The target was a flavodoxin-like domain-containing protein.

Target sequence: MAKSLIVYFSHSGNTEVIANIINDKVKGDLFKIDTVEVYPTSYSEVVEVAKKEKESNSRPKVTTKVENMSYYNVIYIGFPNWWSTMPMSVFTFLESYDFTDKTVIPFCTHGGGKMGNSQVDIKKLCPKSNVLRGFSISGSSVRASEKEVSIWLQKLGMIP

Starting minibinder sequence: DEENRREARELIRLARRYARRHPEARRDADDVIRVLERYGALAAEQIADGPPRLDPVREEWERRRR

Predicted complex (target, then binder):
Amino acid sequence: MAKSLIVYFSHSGNTEVIANIINDKVKGDLFKIDTVEVYPTSYSEVVEVAKKEKESNSRPKVTTKVENMSYYNVIYIGFPNWWSTMPMSVFTFLESYDFTDKTVIPFCTHGGGKMGNSQVDIKKLCPKSNVLRGFSISGSSVRASEKEVSIWLQKLGMIP
Amino acid sequence: DEENRREARELIRLARRYARRHPEARRDADDVIRVLERYGALAAEQIADGPPRLDPVREEWERRRR
Repeated sequence: MAKSLIVYFSHSGNTEVIANIINDKVKGDLFKIDTVEVYPTSYSEVVEVAKKEKESNSRPKVTTKVENMSYYNVIYIGFPNWWSTMPMSVFTFLESYDFTDKTVIPFCTHGGGKMGNSQVDIKKLCPKSNVLRGFSISGSSVRASEKEVSIWLQKLGMIP
Repeated sequence: DEENRREARELIRLARRYARRHPEARRDADDVIRVLERYGALAAEQIADGPPRLDPVREEWERRRR
């Protein structure tokens, strides 16, 4: 039986909606990535902070810790597309644990850029894991996504 | 380039129109317009965390683009 952890970073709430839909179906545990330094609420300011983080290849500190990572064999990792990849805080999270022999399943909310380079970046960060094909959806569509999420999870064999 | 600038102008136009009808969304619209003026429509497509108050604008823009 799969023991699933649904890990996500969400700033505006869109990724959180998808994380909850996934977890309603797979019945795992939810884990929100929180950062020590809080991102601005203004859209234009977040765009600039995200750009600076990516350009400097920074690793923003995260406050939250998964205490029993060895319990989970399936890790969903969710994030918004920030400048064609994951927010740098998600890099911080993925670098903090050993995902050897785990299944890693990305999901991404976006404004048109789909997954960007995030699938490649996750494979680089988790080279000894089985990284499956991720799910992407527009942030404006997340609240009407249950059927799309179900079809994706069925194709992966995660639900009947 | 030309397509990026054209798409940005259309989204700016839609955001301005929406903000005229919904004053509570003006701050968010100004934020999005600022991003589009600086980076074009491709930057907006790459950034998922647009303001929720502008979801109707993004939905309309997406419909026009197919």

The structures and binding effects that follow were computed, not measured, and could be mistaken.

We begin with I47F and E59Q, made in the starting design, which served as the template, our name for the best design so far. In a binder loop, I47 lay against the target's Y43, V47 and W83, while E59, in helix 4, only grazed the target's S140. Put simply, the pair was predicted to make this binder stick more tightly. F47 kept the old partners and also reached the target's V46, A50 and W82, and Q59 hydrogen-bonded to the backbone of S140. The larger ring probably filled this hydrophobic patch better, though either replacement could have contributed. Both went into the template.

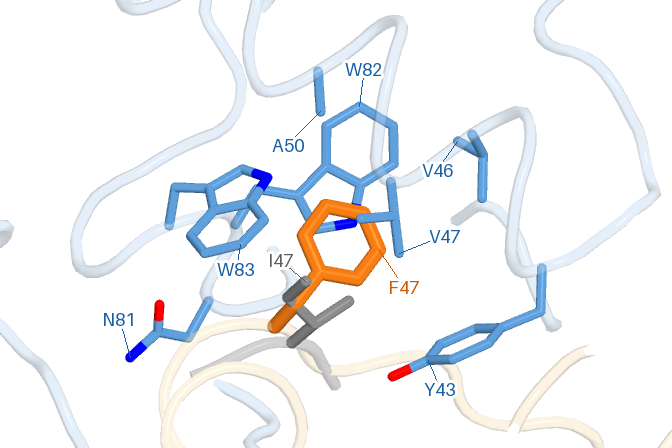
I47F among the target's Y43, V46, V47, A50, W82 and W83, with the old side chain gray, the new one orange and target residues blue. These views use one predicted model apiece and draw its polar contacts as dashes; some don't hold up in repeat predictions, and the text doesn't count them.

The second trial combined A44G and Q46M. A44, in binder helix 3, brushed the target's Y43, G111 and G112. Q46, in the loop, rested on the target's W83 and made backbone hydrogen bonds with W83 and S84. The variant was modelled as a weaker binder than the template. G44 stayed marginal, and M46 still touched W83 but lost the backbone bonds. Methionine may have shifted the loop, or glycine may have loosened the helix before it.

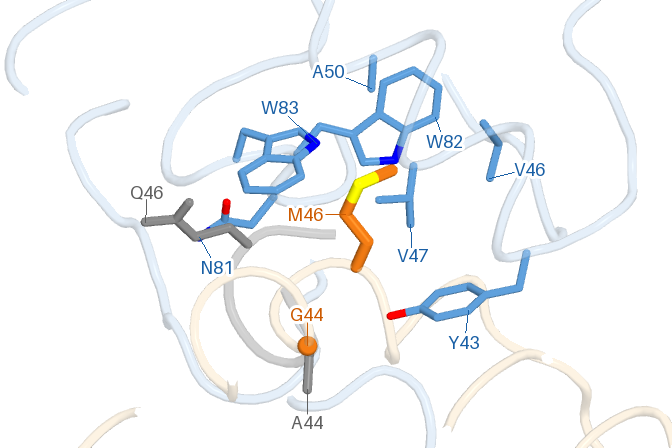
Q46M and A44G near the target's Y43, W82 and W83, with the old binder overlaid on the new pose.

Next came D31K and Q46K. D31, in binder helix 2, hydrogen-bonded to the target's S42 and S44 and to the backbone of Y43 and S44, while Q46 held its backbone link to W83 and S84. Predicted binding worsened sharply. K31 made none of those bonds, and K46 kept W83 but let go of S84. The target's Y43 and S44 begin a helix, where exposed backbone NH groups welcome an acceptor, so a positively charged donor was probably a poor match.

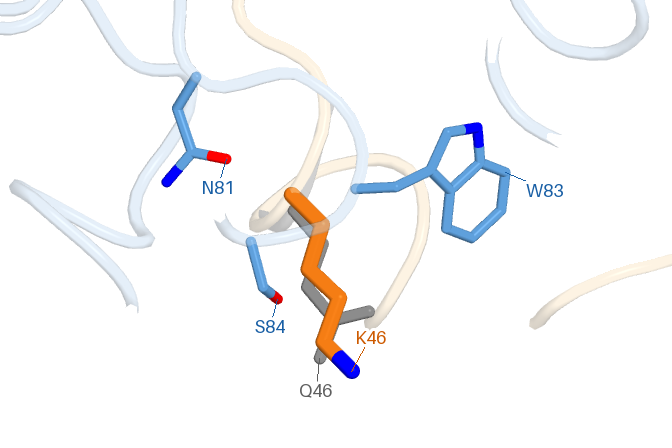
Q46K beside the target's N81, W83 and S84.

The fourth trial paired D31Y with Q59E, replacing the aspartate bonded to the target's S42, Y43 and S44 and the glutamine bonded to its S140. Set against the template, the variant's computed binding was far inferior. No reliable bound arrangement emerged, so there were no new contacts to read. The starting design had tolerated E59, which cast more suspicion on the bulky tyrosine.

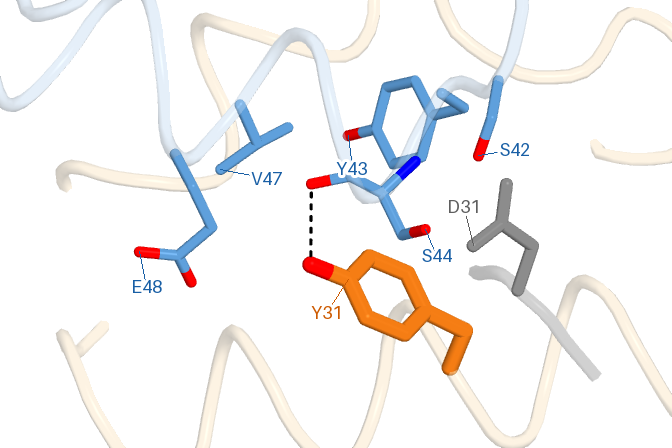
D31Y near the target's S42, Y43 and S44.

In the fifth trial, Q46R accompanied E62L. Q46 lay along the target's W83 and S84, and E62, in binder helix 4, skimmed the target's G111, S138 and S140. The binder was predicted to stick about as well as before. R46 preserved both the backbone bonds and the contact with W83, and L62 remained peripheral. Bonds made by the main chain can survive a new side chain, which probably explained the tolerance. The template was unchanged.

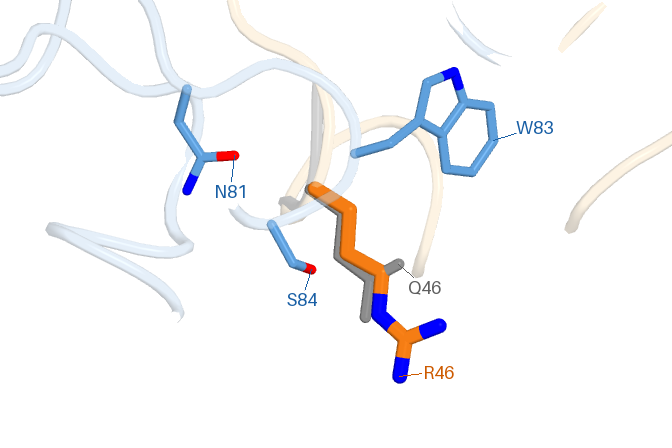
Q46R beside the target's N81, W83 and S84.

The sixth trial brought D31S and R58K. D31 was bonded to the target's S42, Y43 and S44, and R58, in binder helix 4, to the backbone of the target's G111. This variant was a stronger predicted binder than the template. S31 kept the hydrogen bonds with a smaller, neutral side chain. K58 kept its bond and settled against G111, and the binder's E62 gained a bond to the target's S140. Serine may have been cheaper to shield from water than aspartate, or lysine may have fitted more snugly. Both were carried forward.

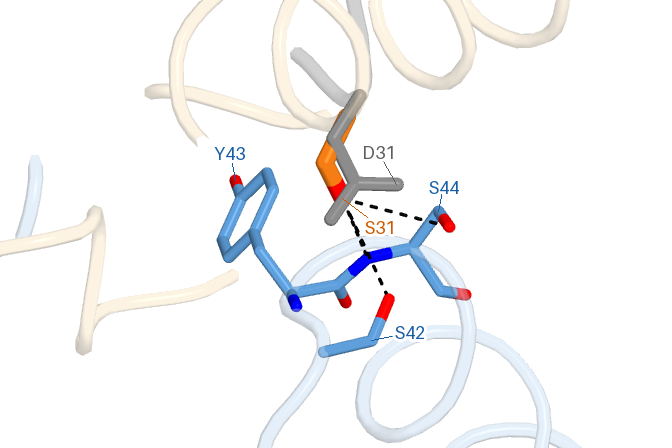
D31S beside the target's S42, Y43 and S44.

Then came S31E and A48E. S31 bonded to the target's S42, Y43 and S44. A48, in the binder loop, nestled against the target's P80, N81 and H110, with a backbone bond to N81. Modelled binding held, and the template stayed. E31 still bonded to S42 and S44, while E48 kept the backbone bond and added hydrogen bonds to the target's N14 and T109. The cost of burying charge may have cancelled the new bonds, or the replacements may have offset each other.

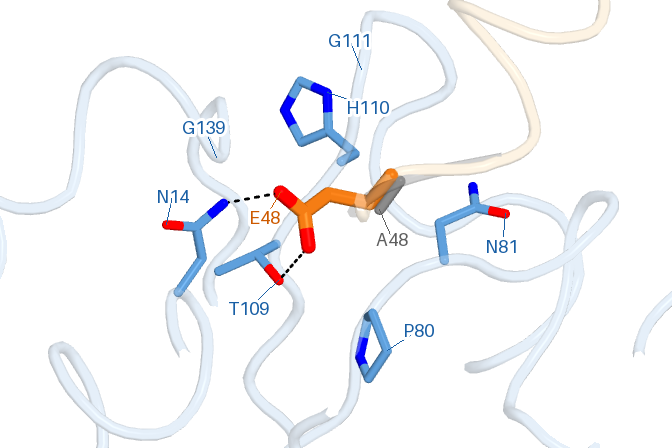
A48E among the target's N14, P80, N81, T109 and H110.

The eighth trial changed F47Y and D49S in the binder loop. F47 filled the patch around the target's Y43, W82 and W83. D49 touched the target's H11, S12 and P80 and hydrogen-bonded to S12 and W82. Compared with the template, predicted binding was inferior. Y47 kept most of the patch and bonded to W82, but S49 lost the aspartate's partners and touched the target's G139 instead. The binder's A48 also left P80 and N81. The loop seemed to have been reseated, through the shorter serine, the added hydroxyl or both.

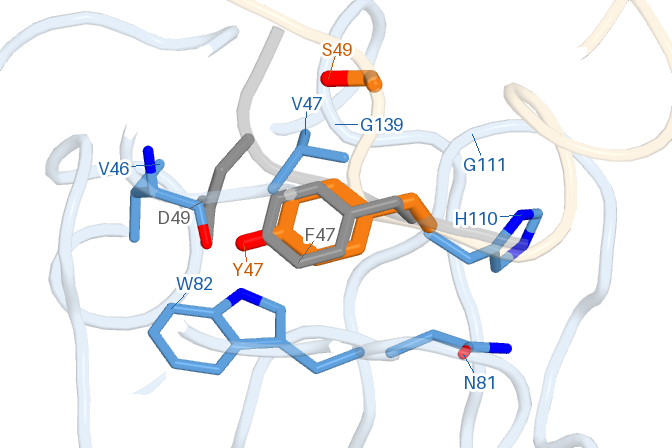
F47Y and D49S near the target's V47, N81, W82 and G139.

The ninth trial made R34G and Y39F in binder helix 2. R34 hydrogen-bonded to the target's S44. Y39 lay against the target's V47, E48, K51 and W83, and bonded to E48. In short, the pair was expected to make the binder stick far less tightly. G34 had no lasting contact, and F39 kept the ring's neighbors but lacked the hydroxyl to bond with E48. Each replacement removed a hydrogen bond, and glycine may also have destabilized the helix.

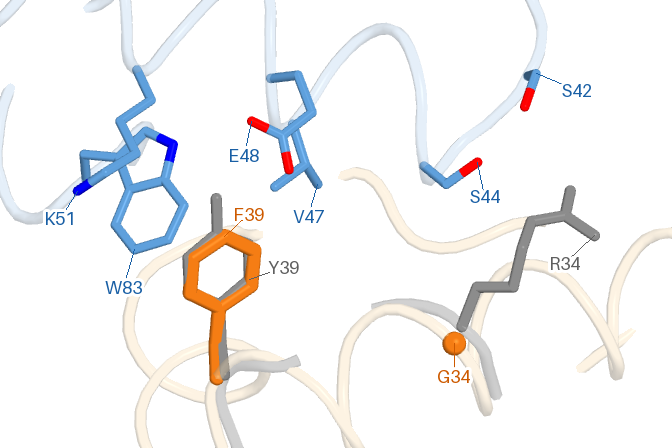
Y39F and R34G near the target's S44, V47, E48, K51 and W83.

The tenth trial joined R38Y to A44I. The binder's R38, in helix 2, formed a salt bridge with the target's E48, and its A44 sat lightly by the target's Y43, G111 and G112. The variant came out as a much weaker predicted binder, and it could not be placed on the target with confidence. Tyrosine could not supply the salt bridge, and branched isoleucine may have been crowded, but neither explanation was tested alone.

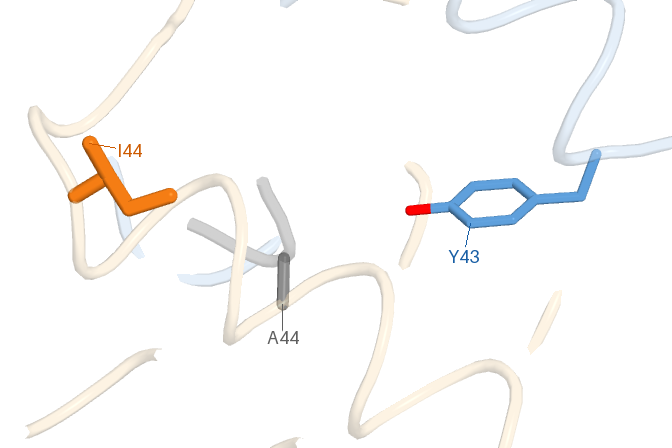
A44I near the target's Y43, with the variant overlaid on the template's pose.

Next were F47E and Q59E. The binder's F47 was surrounded by the target's Y43, V46, V47, A50, W82 and W83, and its Q59 bonded to the backbone of the target's S140. Computed binding worsened greatly, leaving no trustworthy picture of the complex. A carboxylate among those hydrophobic side chains would give up water for little in return, making F47E the likelier cause, although Q59E could have added to it.

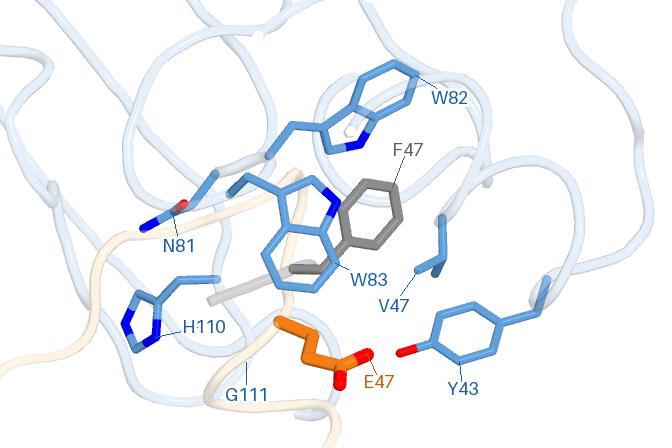
F47E near the target's Y43, V47, W82 and W83, with the variant overlaid on the template's pose.

The twelfth trial shortened two neighbors with E45D and Q46N. E45, in binder helix 3, touched the target's G112 and made a backbone bond with G113, while Q46 paired with the target's W83 and S84. In the prediction, binding was essentially indistinguishable from the template's. D45 made backbone bonds with G112 and G113. N46 kept its own backbone bonds and traded contact against W83 for a further bond to S84. This stretch apparently relied mostly on its main chain. Neither replacement was kept.

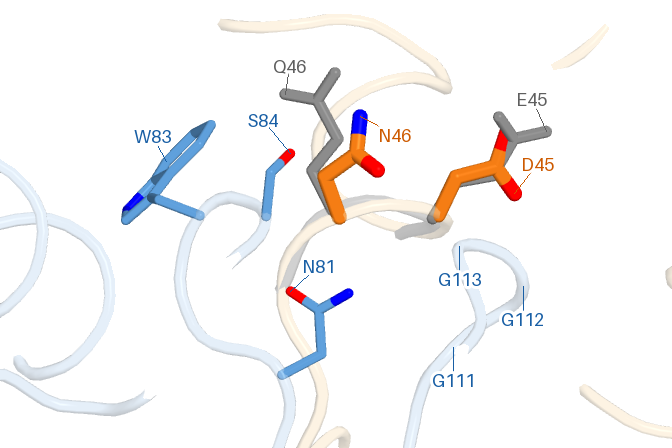
Q46N and E45D beside the target's W83, S84, G112 and G113.

The thirteenth trial enlarged two side chains with V35I and A48L. The binder's V35, in helix 2, met the target's Y43, S44 and V47, and its A48 was tucked against the target's P80, N81 and H110. Together they were predicted to make the binder stick much less tightly. I35 kept the same partners, but L48 lost the backbone bond to N81 and made only glancing contacts. The binder's D49 also lost its bond to the target's W82. Since glutamate had fitted at position 48, length alone was an unlikely explanation; leucine's branched, nonpolar end may have displaced the loop.

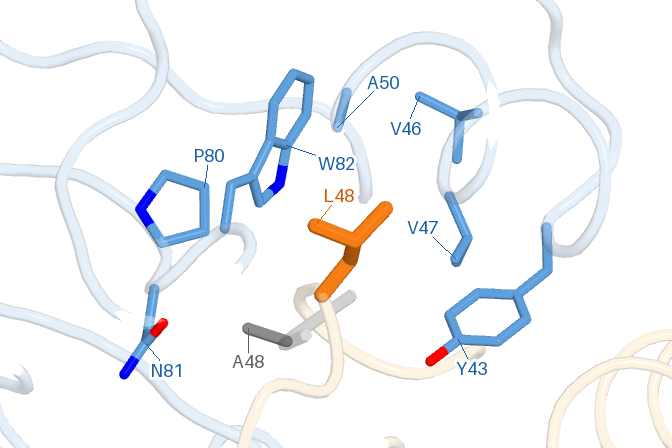
A48L near the target's Y43, P80, N81 and W82.

The fourteenth trial paired S31T with Q46N. S31 bonded to the target's S42, Y43 and S44, and Q46 to the backbone of its W83 and S84. This variant was a weaker binder than the template in the model. T31 lost the serine's hydrogen bonds, whereas N46 bonded much as it had before. Because Q46N had been tolerated alongside E45D, threonine was the likelier cause, its methyl group perhaps keeping the hydroxyl out of position.

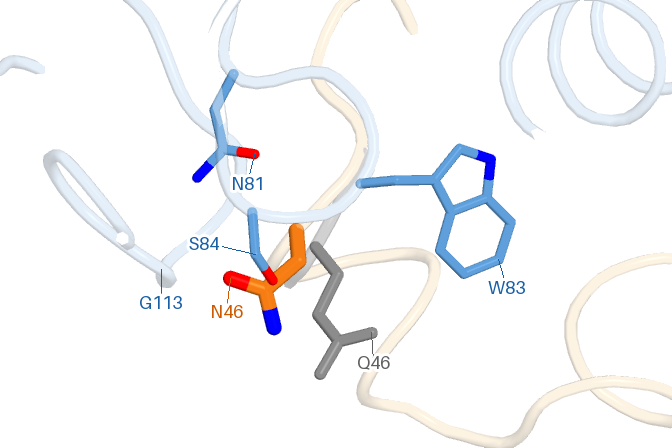
Q46N beside the target's N81, W83 and S84.

Then came F47N and D49N. The binder's F47 occupied the hydrophobic patch by the target's Y43 and W83, and its D49 bonded to the target's S12 and W82. Predicted binding fell steeply, and no dependable complex was obtained. A small polar amide would have left the patch poorly filled, and removing the charge at position 49 may have weakened its bonds as well.

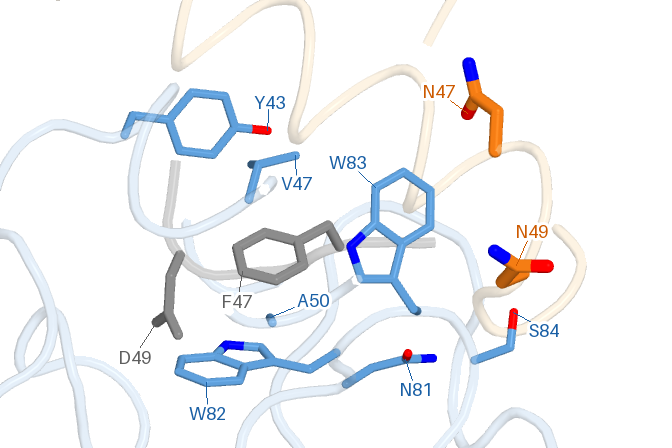
F47N and D49N near the target's Y43, V47, W82 and W83, with the variant overlaid on the template's pose.

The sixteenth trial combined R34N and Q46M. R34 reached the target's S44 with a hydrogen bond, and Q46 was tied to the backbone of the target's W83 and S84. Against the template, computed binding proved inferior. N34 lost its bond. M46 lay among the target's Y43, V47, W82 and W83, again without the backbone bonds, and the binder's S31 lost its bonds to S42 and Y43. Methionine may have been drawn into the hydrophobic patch at the loop's expense, though it was never tried alone.

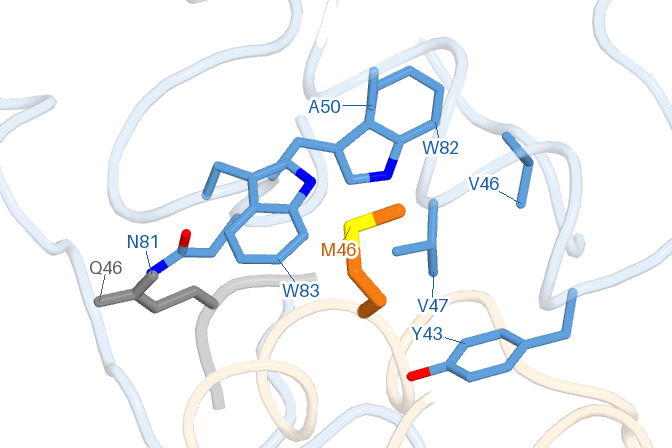
Q46M near the target's Y43, V47, W82 and W83, with the old binder overlaid on the new pose.

The seventeenth trial made R34Q and V35E. The binder's R34 bonded to the target's S44, and its V35 sat against the target's Y43, S44 and V47. Put simply, the binder was predicted to stick far less tightly. Q34 lost the bond, and E35 kept valine's neighbors but brought a negative charge close to the target's E48. The binder's Q46 also lost its backbone bond to the target's S84. Charge repulsion on a largely nonpolar surface probably compounded the loss of the arginine.

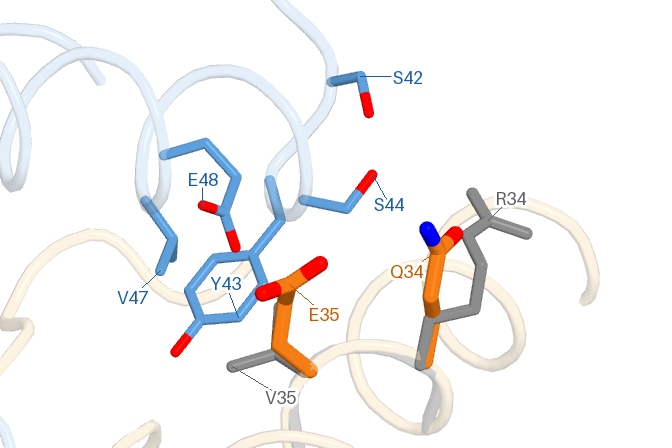
V35E and R34Q near the target's Y43, S44, V47 and E48.

The best design overall was therefore the template from the sixth trial, carrying D31S, I47F, R58K and E59Q. It was predicted to bind far better than the starting design, with a confidently modelled interface.

Final sequence: DEENRREARELIRLARRYARRHPEARRDADSVIRVLERYGALAAEQFADGPPRLDPVKQEWERRRR

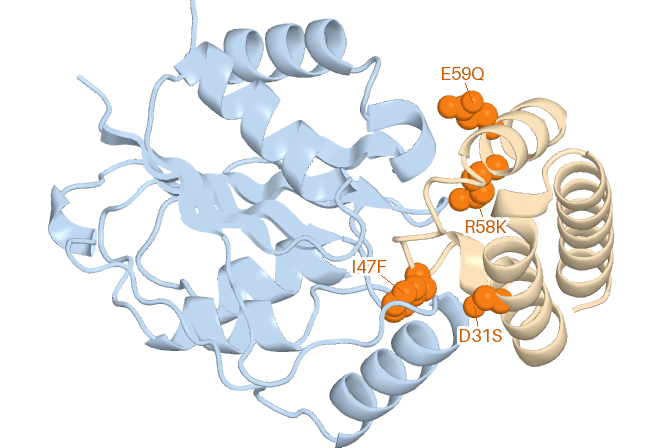
The final complex, with the target pale blue, the binder pale orange and the side chains that differ from the start as orange spheres.

So what did this target want? Bearing in mind that replacements always came in pairs, the predictions favored a binder loop with phenylalanine at 47 to fill the patch around the target's Y43, V47, W82 and W83. Beside it, they favored alanine at 48, with glutamate tolerated, and aspartate at 49 to bond with the target's S12 and W82. Binder positions 45 and 46 accepted several polar side chains when their backbone bonds survived.

On binder helix 2, the predictions favored serine at 31 against the start of the target's helix, with aspartate or glutamate also workable, and a small hydrophobic residue at 35. They also favored keeping R34 for the target's S44, and R38 and Y39 for its E48. On helix 4, the favored design had K58 and Q59 bonding to the backbone of the target's G111 and S140.

The predictions argued against charged or small polar residues at binder position 47, leucine at 48, methionine at 46, an acid at 35, and lysine, tyrosine or threonine at 31. Throughout, they favored filling the hydrophobic patch while leaving the hydrogen bonds around it intact.